The target was a type II toxin-antitoxin system RelE/ParE family toxin from a Verrucomicrobiota bacterium, possibly a single domain of it.

Target sequence: MEPWKIVFDEAAFHLFTASSAFERRKLLDAFADLRTNPQRDADYEGKDAAGRILSVWAMRPFLITYWLDSFISEIRIVNIEKIKY

Starting nanobody, numbered sequentially along the chain: QVKLQESGGGLVQPGESLTLSCAVSVRISTLLSVGWYRQAPGKQREMVASIARSGSISYLDSVKGRFTVSRDNTKNTVKLQMNSLKPEDTAIYYCNAVGPEGEWSRRYWGQGTQVTVSS

Modelled complex:
């Protein structure tokens, strides 16, 4: 059985690498929690253009959009947004 | 950076075979997985075959028994043997890799090679 892996799509990778060192550590800690419980209830649900259900986790100040590819044990991080208030 | 270069695509008739090859610019043993995706016109890119570093292999259900993925860590190549090809297999095929190991990984793509199965 393969362990769950955090795998960035391109948009998420660009936001992540553009973030400060403090922000990157905060995101990585959140991803570690997600790896231990990938089936957690999401804060919101969305759909992509093909109708795939996407999970949205509101981890202030970030919104993390992901889906689980349980076929290959990947947590696909589709997008990361920083919300300004 | 991981660079991936596909070869072996072409035009074939239904029932024929093709072998796709992918040259990988780093030692495959340092990657978490390698494999193949495909994208038909107007459709989303879909996983066709994946080999984890452990050697565990996964296939798209519609290609099981017809396609075989393999890797050669010495030659740094990934291959996809495609047998009994059908028109629905027509797509651009992309070599794919995930790595490096760590708290997070990145997915890398090749430029793609066209496979066309005439109807």
């Amino acid at each position: 059985m393969e362990p769950w892996k955090i795998v960035f799509d391109e948009a998420a990778f660009h936001l992540f690498t553009a973030s400060s060192a403090f922000e990157r550590r905060k995101l990585l800690d959140a991803f570690a929690d997600l790896r231990t419980n990938p089936q957690r209830d999401a804060d919101y649900e969305g759909k992509d253009a093909a109708g795939r259900i996407l999970s949205v986790w509101a981890m202030r100040p970030f919104l993390i959009t992901y889906w689980l590819d349980s076929f290959i044990s990947e947590i696909r991080i589709v997008n990361i947004e920083k919300i300004k208030y | 950076q991981v660079k991936l270069q596909e070869s072996g695509g072409g035009l074939v008739q239904p029932g024929e075979s093709l072998t796709l090859s992918c040259a990988v610019s780093v030692r495959i043993s340092t990657l978490l997985s390698v494999g193949w995706y495909r994208q038909a016109p107007g459709k989303q890119r879909e996983m066709v075959a994946s080999i984890a570093r452990s050697g565990s292999i996964s296939y798209l259900d519609s290609v099981k028994g017809r396609f075989t993925v393999s890797r050669d860590n010495t030659k740094n190549t990934v291959k996809l043997q495609m047998n009994s090809l059908k028109p629905e297999d027509t797509a651009i095929y992309y070599c794919n890799a995930v790595g490096p190991e760590g708290e997070w990984s990145r997915r890398y793509w090749g430029q793609g090679t066209q496979v066309t199965v005439s109807s």

No experiments stand behind the structures or binding outcomes here; all are computed predictions.

The first candidate, R107W, seemed to hurt predicted binding relative to the starting nanobody, which served as the reference. In CDR3, R107 had formed a salt bridge with target E74 and lain against target R76 despite their like charges. Tryptophan cannot supply that salt bridge, and the candidate could not be placed reliably on the target.

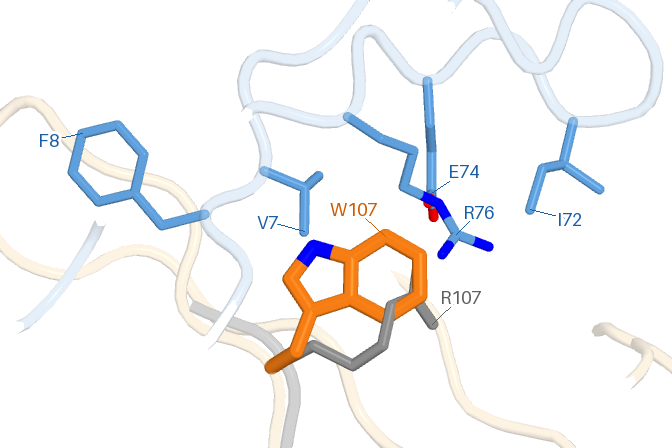
R107W overlaid on the reference pose near target E74 and R76, with the old side chain gray, the new one orange and target residues blue. The close-ups each come from a single predicted structure, whose polar contacts are dashed; only those that persist from model to model count as bonds in the text.

For S105I, also in CDR3, the predicted result was a loss relative to the reference. S105 had made backbone-to-backbone hydrogen bonds with I6 and F8 on a target strand. Isoleucine keeps the same backbone groups, so its branched bulk was a possible cause, though the candidate's position was too uncertain to tell.

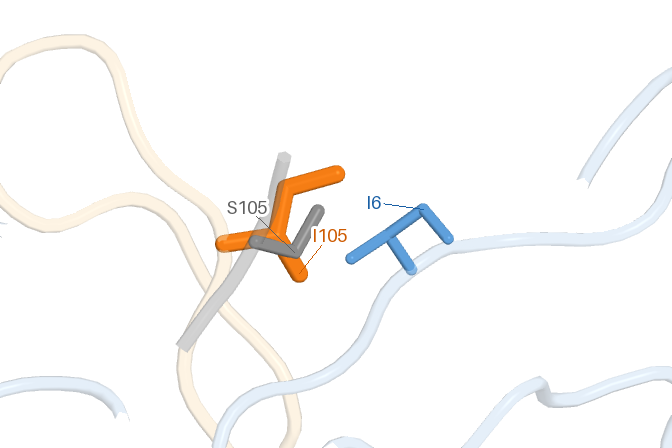
S105I beside target I6.

With A52D, computed binding came out weaker than for the reference. A52 in CDR2 had rested against target E2. No dependable pose emerged, but an aspartate there would plausibly be repelled by the glutamate.

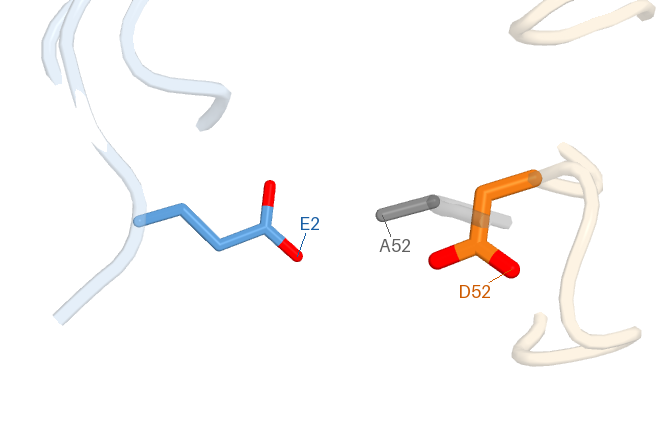
A52D beside target E2.

Next came V98Y with R107N, and predicted affinity worsened. V98 in CDR3 had packed against target V7, and R107 had paired with target E74. The binding geometry was unresolved, and either the larger ring or the missing charge could have been responsible.

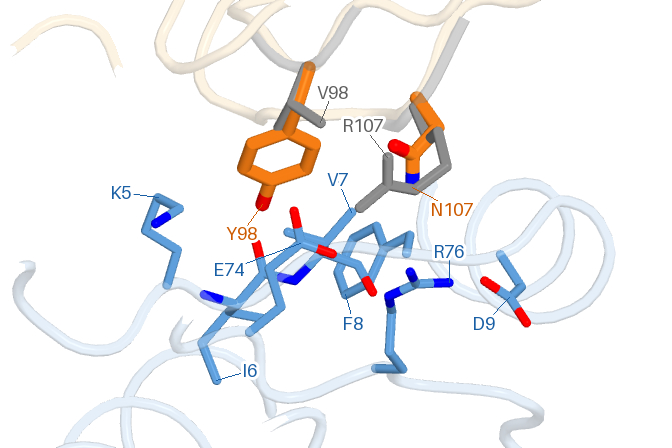
V98Y and R107N overlaid on the reference pose near target V7, E74 and R76.

The candidate carrying S58G and Y59W was predicted to bind about as tightly as the reference, which stayed in place. In CDR2, S58 had leaned on target F71, while Y59 only grazed it. With no trustworthy pose, the contacts could not explain the tie.

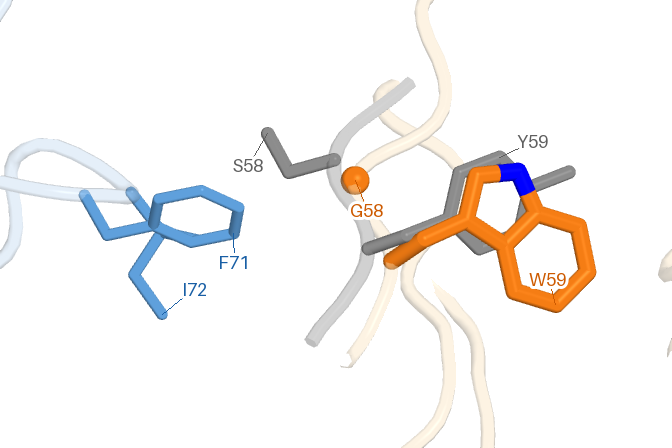
S58G and Y59W near target F71 and I72.

R107F appeared to hurt modelled binding. Like tryptophan, phenylalanine offered a ring that might stack on target R76 but no charge for target E74. The model did not settle on a placement.

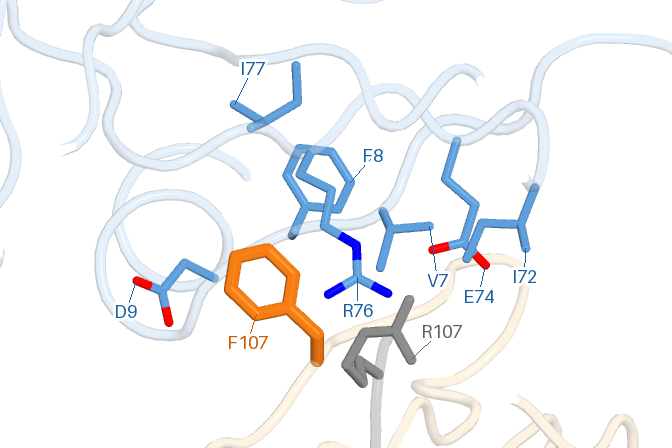
R107F near target E74 and R76.

Binding was examined for E103H, and the prediction was a loss against the reference. E103 in CDR3 had formed a salt bridge with R25 and packed against L28, both on a target helix. The new pose was uncertain, but histidine lacks the negative charge, suggesting that the pairing with R25 mattered.

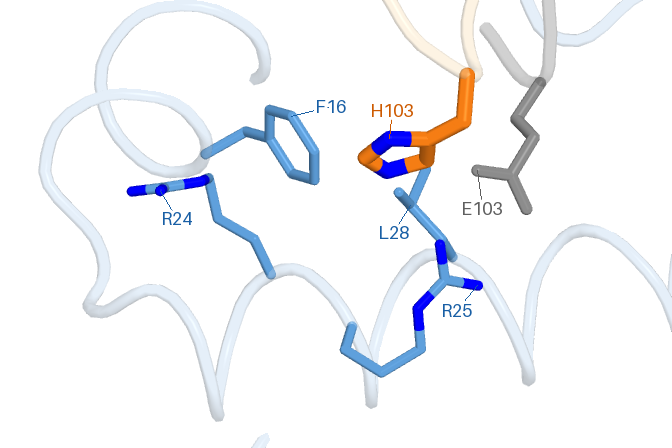
E103H overlaid on the reference pose near target R25 and L28.

With Y59V, E103Y and W104L together, predicted binding came out weaker. Y59 had hardly met target F71, but E103 had paired with target R25, and W104 had nestled among target F8, F13, F16 and L28. Leucine would fill less of that hydrophobic patch, although three substitutions and an unreliable pose left the cause open.

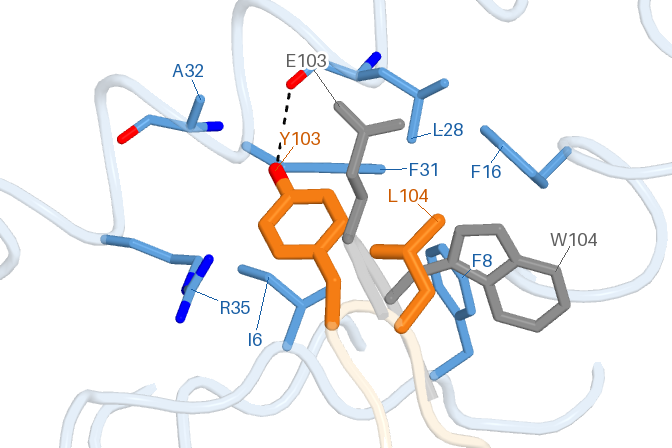
E103Y and W104L near target F8, F16 and L28.

S50A and E103N followed, and computed affinity fell. S50 in CDR2 had only brushed target I72. No clear binding mode was found; the likelier cause was neutral asparagine giving up the salt bridge to target R25.

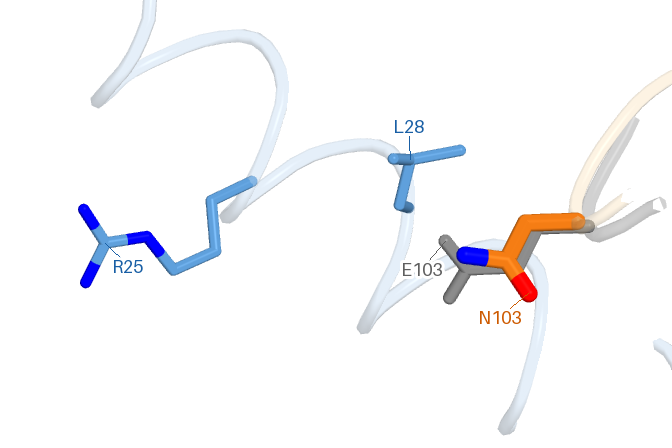
E103N near target R25 and L28.

The G102E and S105R candidate was expected to bind less tightly than the reference. G102 in CDR3 had lain at the edge of contact with target R35, and S105 had run alongside target I6 and F8. Glutamate might in principle pair with R35, but there was no firm pose to show this or to separate the two effects.

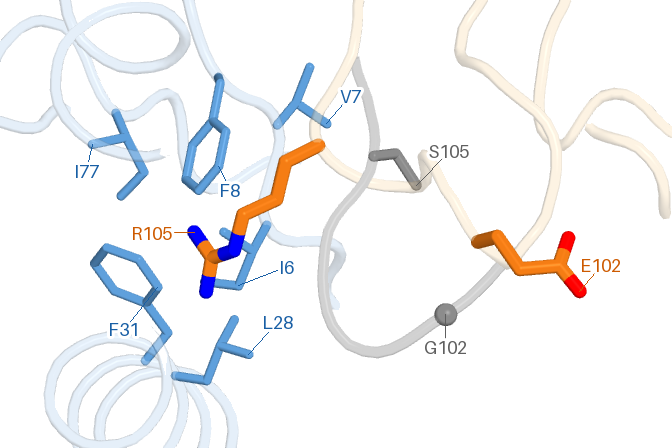
G102E and S105R overlaid on the reference pose near target I6, V7 and F8.

R107H seemed to weaken predicted binding. Histidine is shorter than arginine and mostly neutral, and the candidate's placement was doubtful. Every replacement at 107 had removed the positive charge, which pointed to the salt bridge with target E74 as worth keeping.

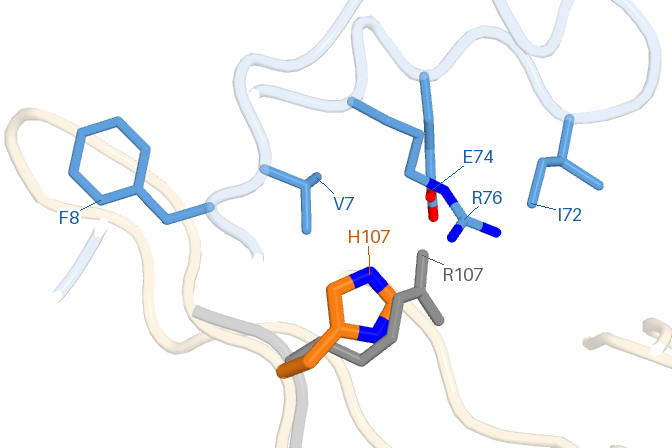
R107H overlaid on the reference pose near target E74 and R76.

For L32V with Y59S, the computed result was a gain, and this candidate became the reference. V32 in CDR1 packed against target K5 as leucine had, and S59 skimmed target F71 as tyrosine had. These unchanged contacts did not explain the gain, and neither substitution was tested alone.

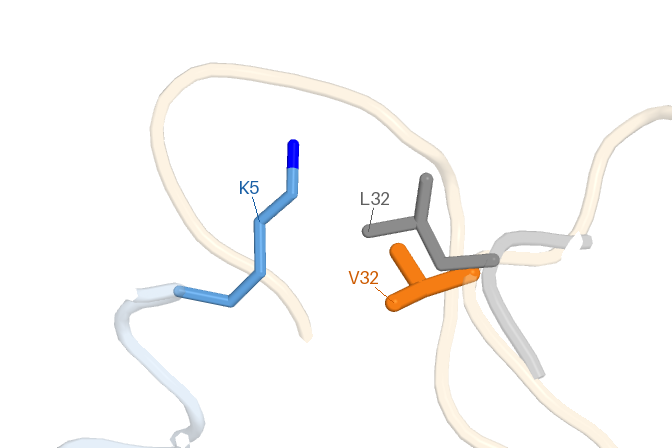
L32V beside target K5.

With S58D, V98M and S105F, predicted binding came out far weaker than for the new reference. The original residues had met target F71, V7 and the I6 and F8 backbone, respectively. Two larger side chains may have crowded the target strand, but the complex was too poorly defined to confirm it.

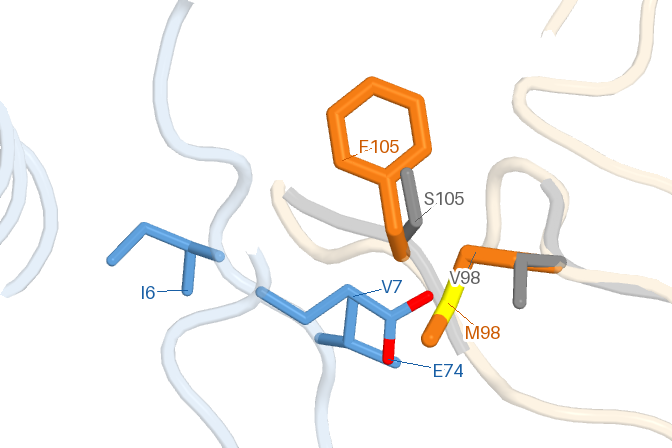
V98M and S105F overlaid on the reference pose near target I6, V7 and E74.

The next candidate combined S59D, E103F and S105D, and modelled affinity worsened sharply. S59 had been marginal to target F71, whereas E103 had paired with target R25 and S105 had bonded to the target strand. No credible pose resulted, and the loss could not be assigned to one substitution.

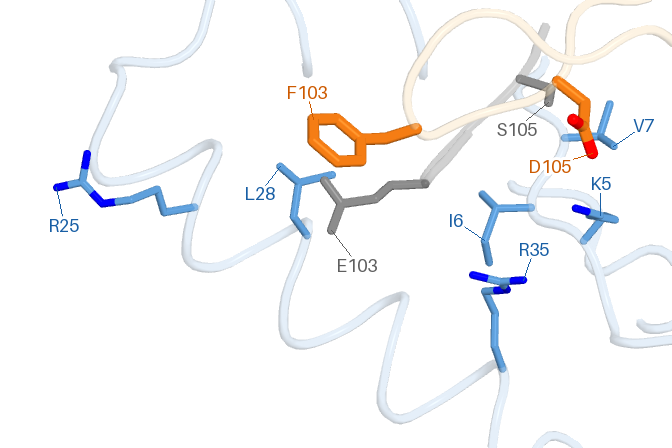
E103F and S105D near target I6, R25 and L28.

Taken alone, S58K was predicted to bind more tightly and became the reference. Serine had packed against target F71, while lysine reached both F71 and I72. No salt bridge appeared, so the benefit probably came from its long hydrocarbon stem covering more of this hydrophobic loop.

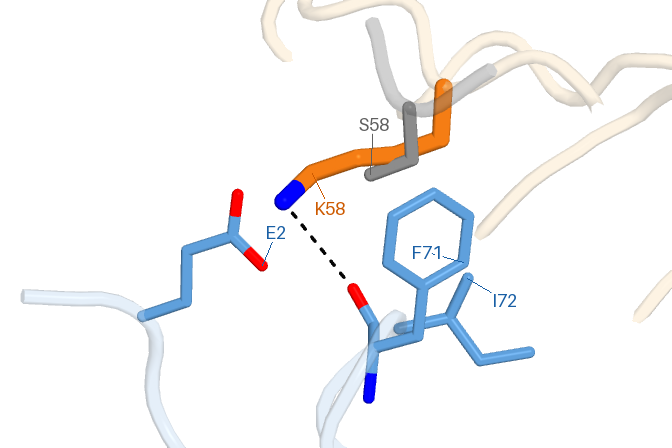
S58K near target F71 and I72.

S50T, A52F and R106M together seemed to help predicted binding greatly, and all three were carried forward. In the reference, neither S50 nor A52 had held a steady contact. Now T50 lightly touched target I72, and F52 packed against target E2 and I72. In CDR3, M106 added target F8 to the F13 contact that arginine had made. Binder S56 also gained a hydrogen bond to target E2, while framework Y37 lost one to target R76. Fuller hydrophobic packing was a reasonable explanation, though no substitution could be credited individually.

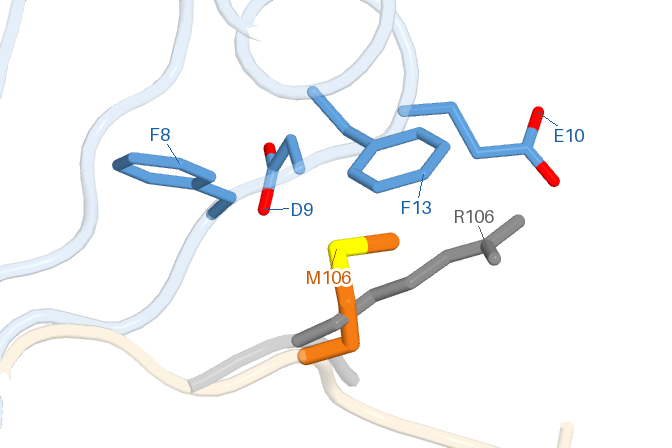
R106M near target F8 and F13.

For S59Y, V98K and S105I, the predicted result was a large loss relative to that reference. Y59 remained peripheral to target F71. K98 left target V7 for a salt bridge with target E74, while binder R107 lost E74 and moved to target D9 and V7. I105 kept the backbone hydrogen bonds and added packing on V7, and binder K58 gained a hydrogen bond to the backbone of target F71. Lysine may have displaced R107 from its partner, and the added contacts evidently did not compensate.

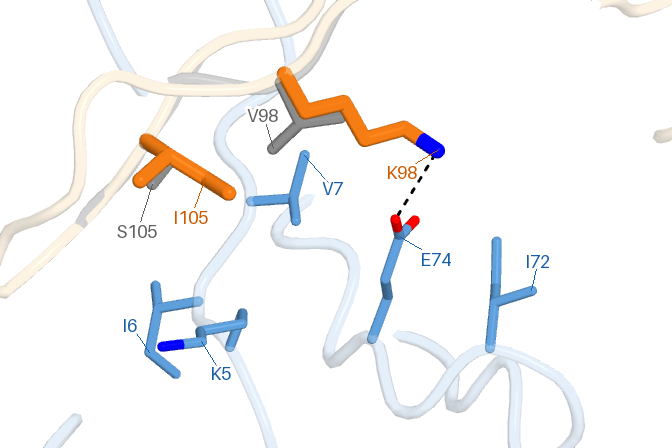
V98K and S105I near target I6, V7 and E74.

With the reversions V32L and K58S, computed binding came out far weaker. L32 still met target K5 and S58 still met target F71, but the salt bridge that binder E101 made with K5 in the reference disappeared. Framework Q44 gained contact with target A50. Leucine may have disturbed the pairing at K5, although losing the lysine at 58 could also account for the drop.

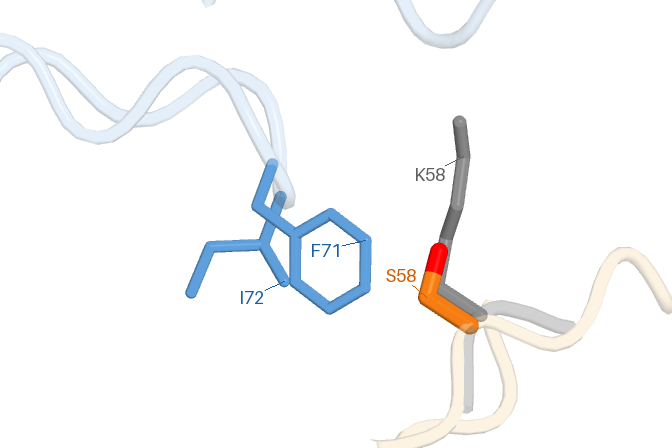
K58S near target F71 and I72.

E101D was paired with S105R, and predicted affinity worsened greatly. E101 in CDR3 had formed the salt bridge with target K5, and S105 had bonded to target I6 and F8. Aspartate keeps the charge with less reach, while arginine adds bulk beside the strand. Without a reliable pose, their effects could not be separated.

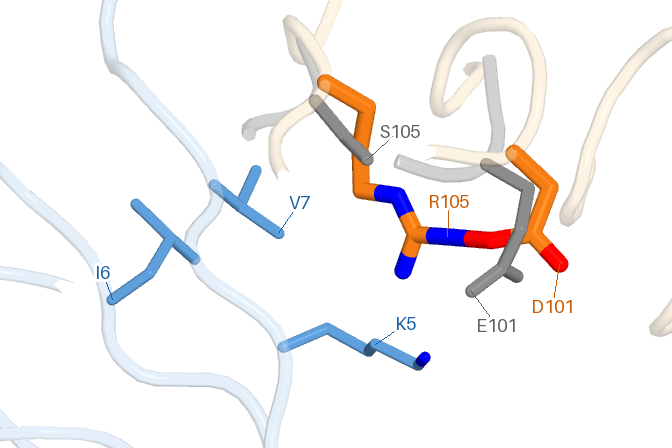
E101D and S105R near target K5, I6 and V7.

The best design overall carried L32V, S50T, A52F, S58K, Y59S and R106M. It was predicted to bind far better than the starting nanobody, with a confidently modelled interface.

Final sequence: QVKLQESGGGLVQPGESLTLSCAVSVRISTLVSVGWYRQAPGKQREMVATIFRSGSIKSLDSVKGRFTVSRDNTKNTVKLQMNSLKPEDTAIYYCNAVGPEGEWSMRYWGQGTQVTVSS

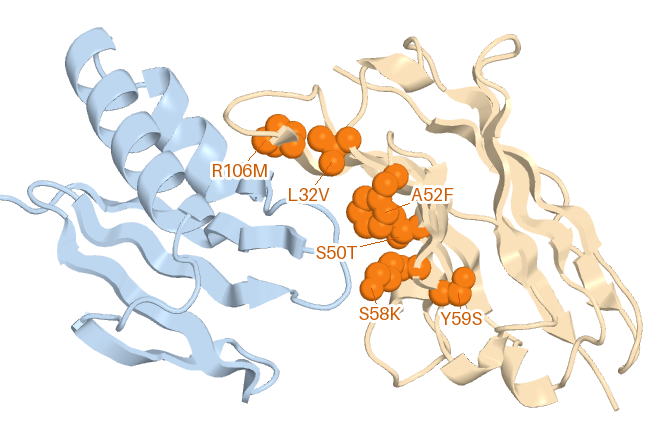
The final complex, with the target pale blue, the binder pale orange and side chains that differ from the start as orange spheres.

The predictions favored a CDR3 that pairs its backbone with target I6 and F8 through a small serine at 105, with V98 against target V7. Beside it, they favored hydrophobic side chains: W104 on target I6, F8, F13 and F16, and M106 on F8 and F13. Salt bridges surrounded this core, joining binder E101 to target K5, E103 to R25, and R107 to E74.

At target F71 and I72, the predictions favored broad packing from binder M47, F52 and the stem of K58. Binder S54 and S56 supplied hydrogen bonds to target E2, and the compact V32 rested on target K5. Support for V32, T50, F52, S59 and M106 came only from combined substitutions.

The predictions disfavored removing the charge at 103 or 107, enlarging 105, and placing aspartate at 52 near target E2. Larger residues at 98 and leucine at 104 also appeared only in poorer candidates, though always alongside other changes.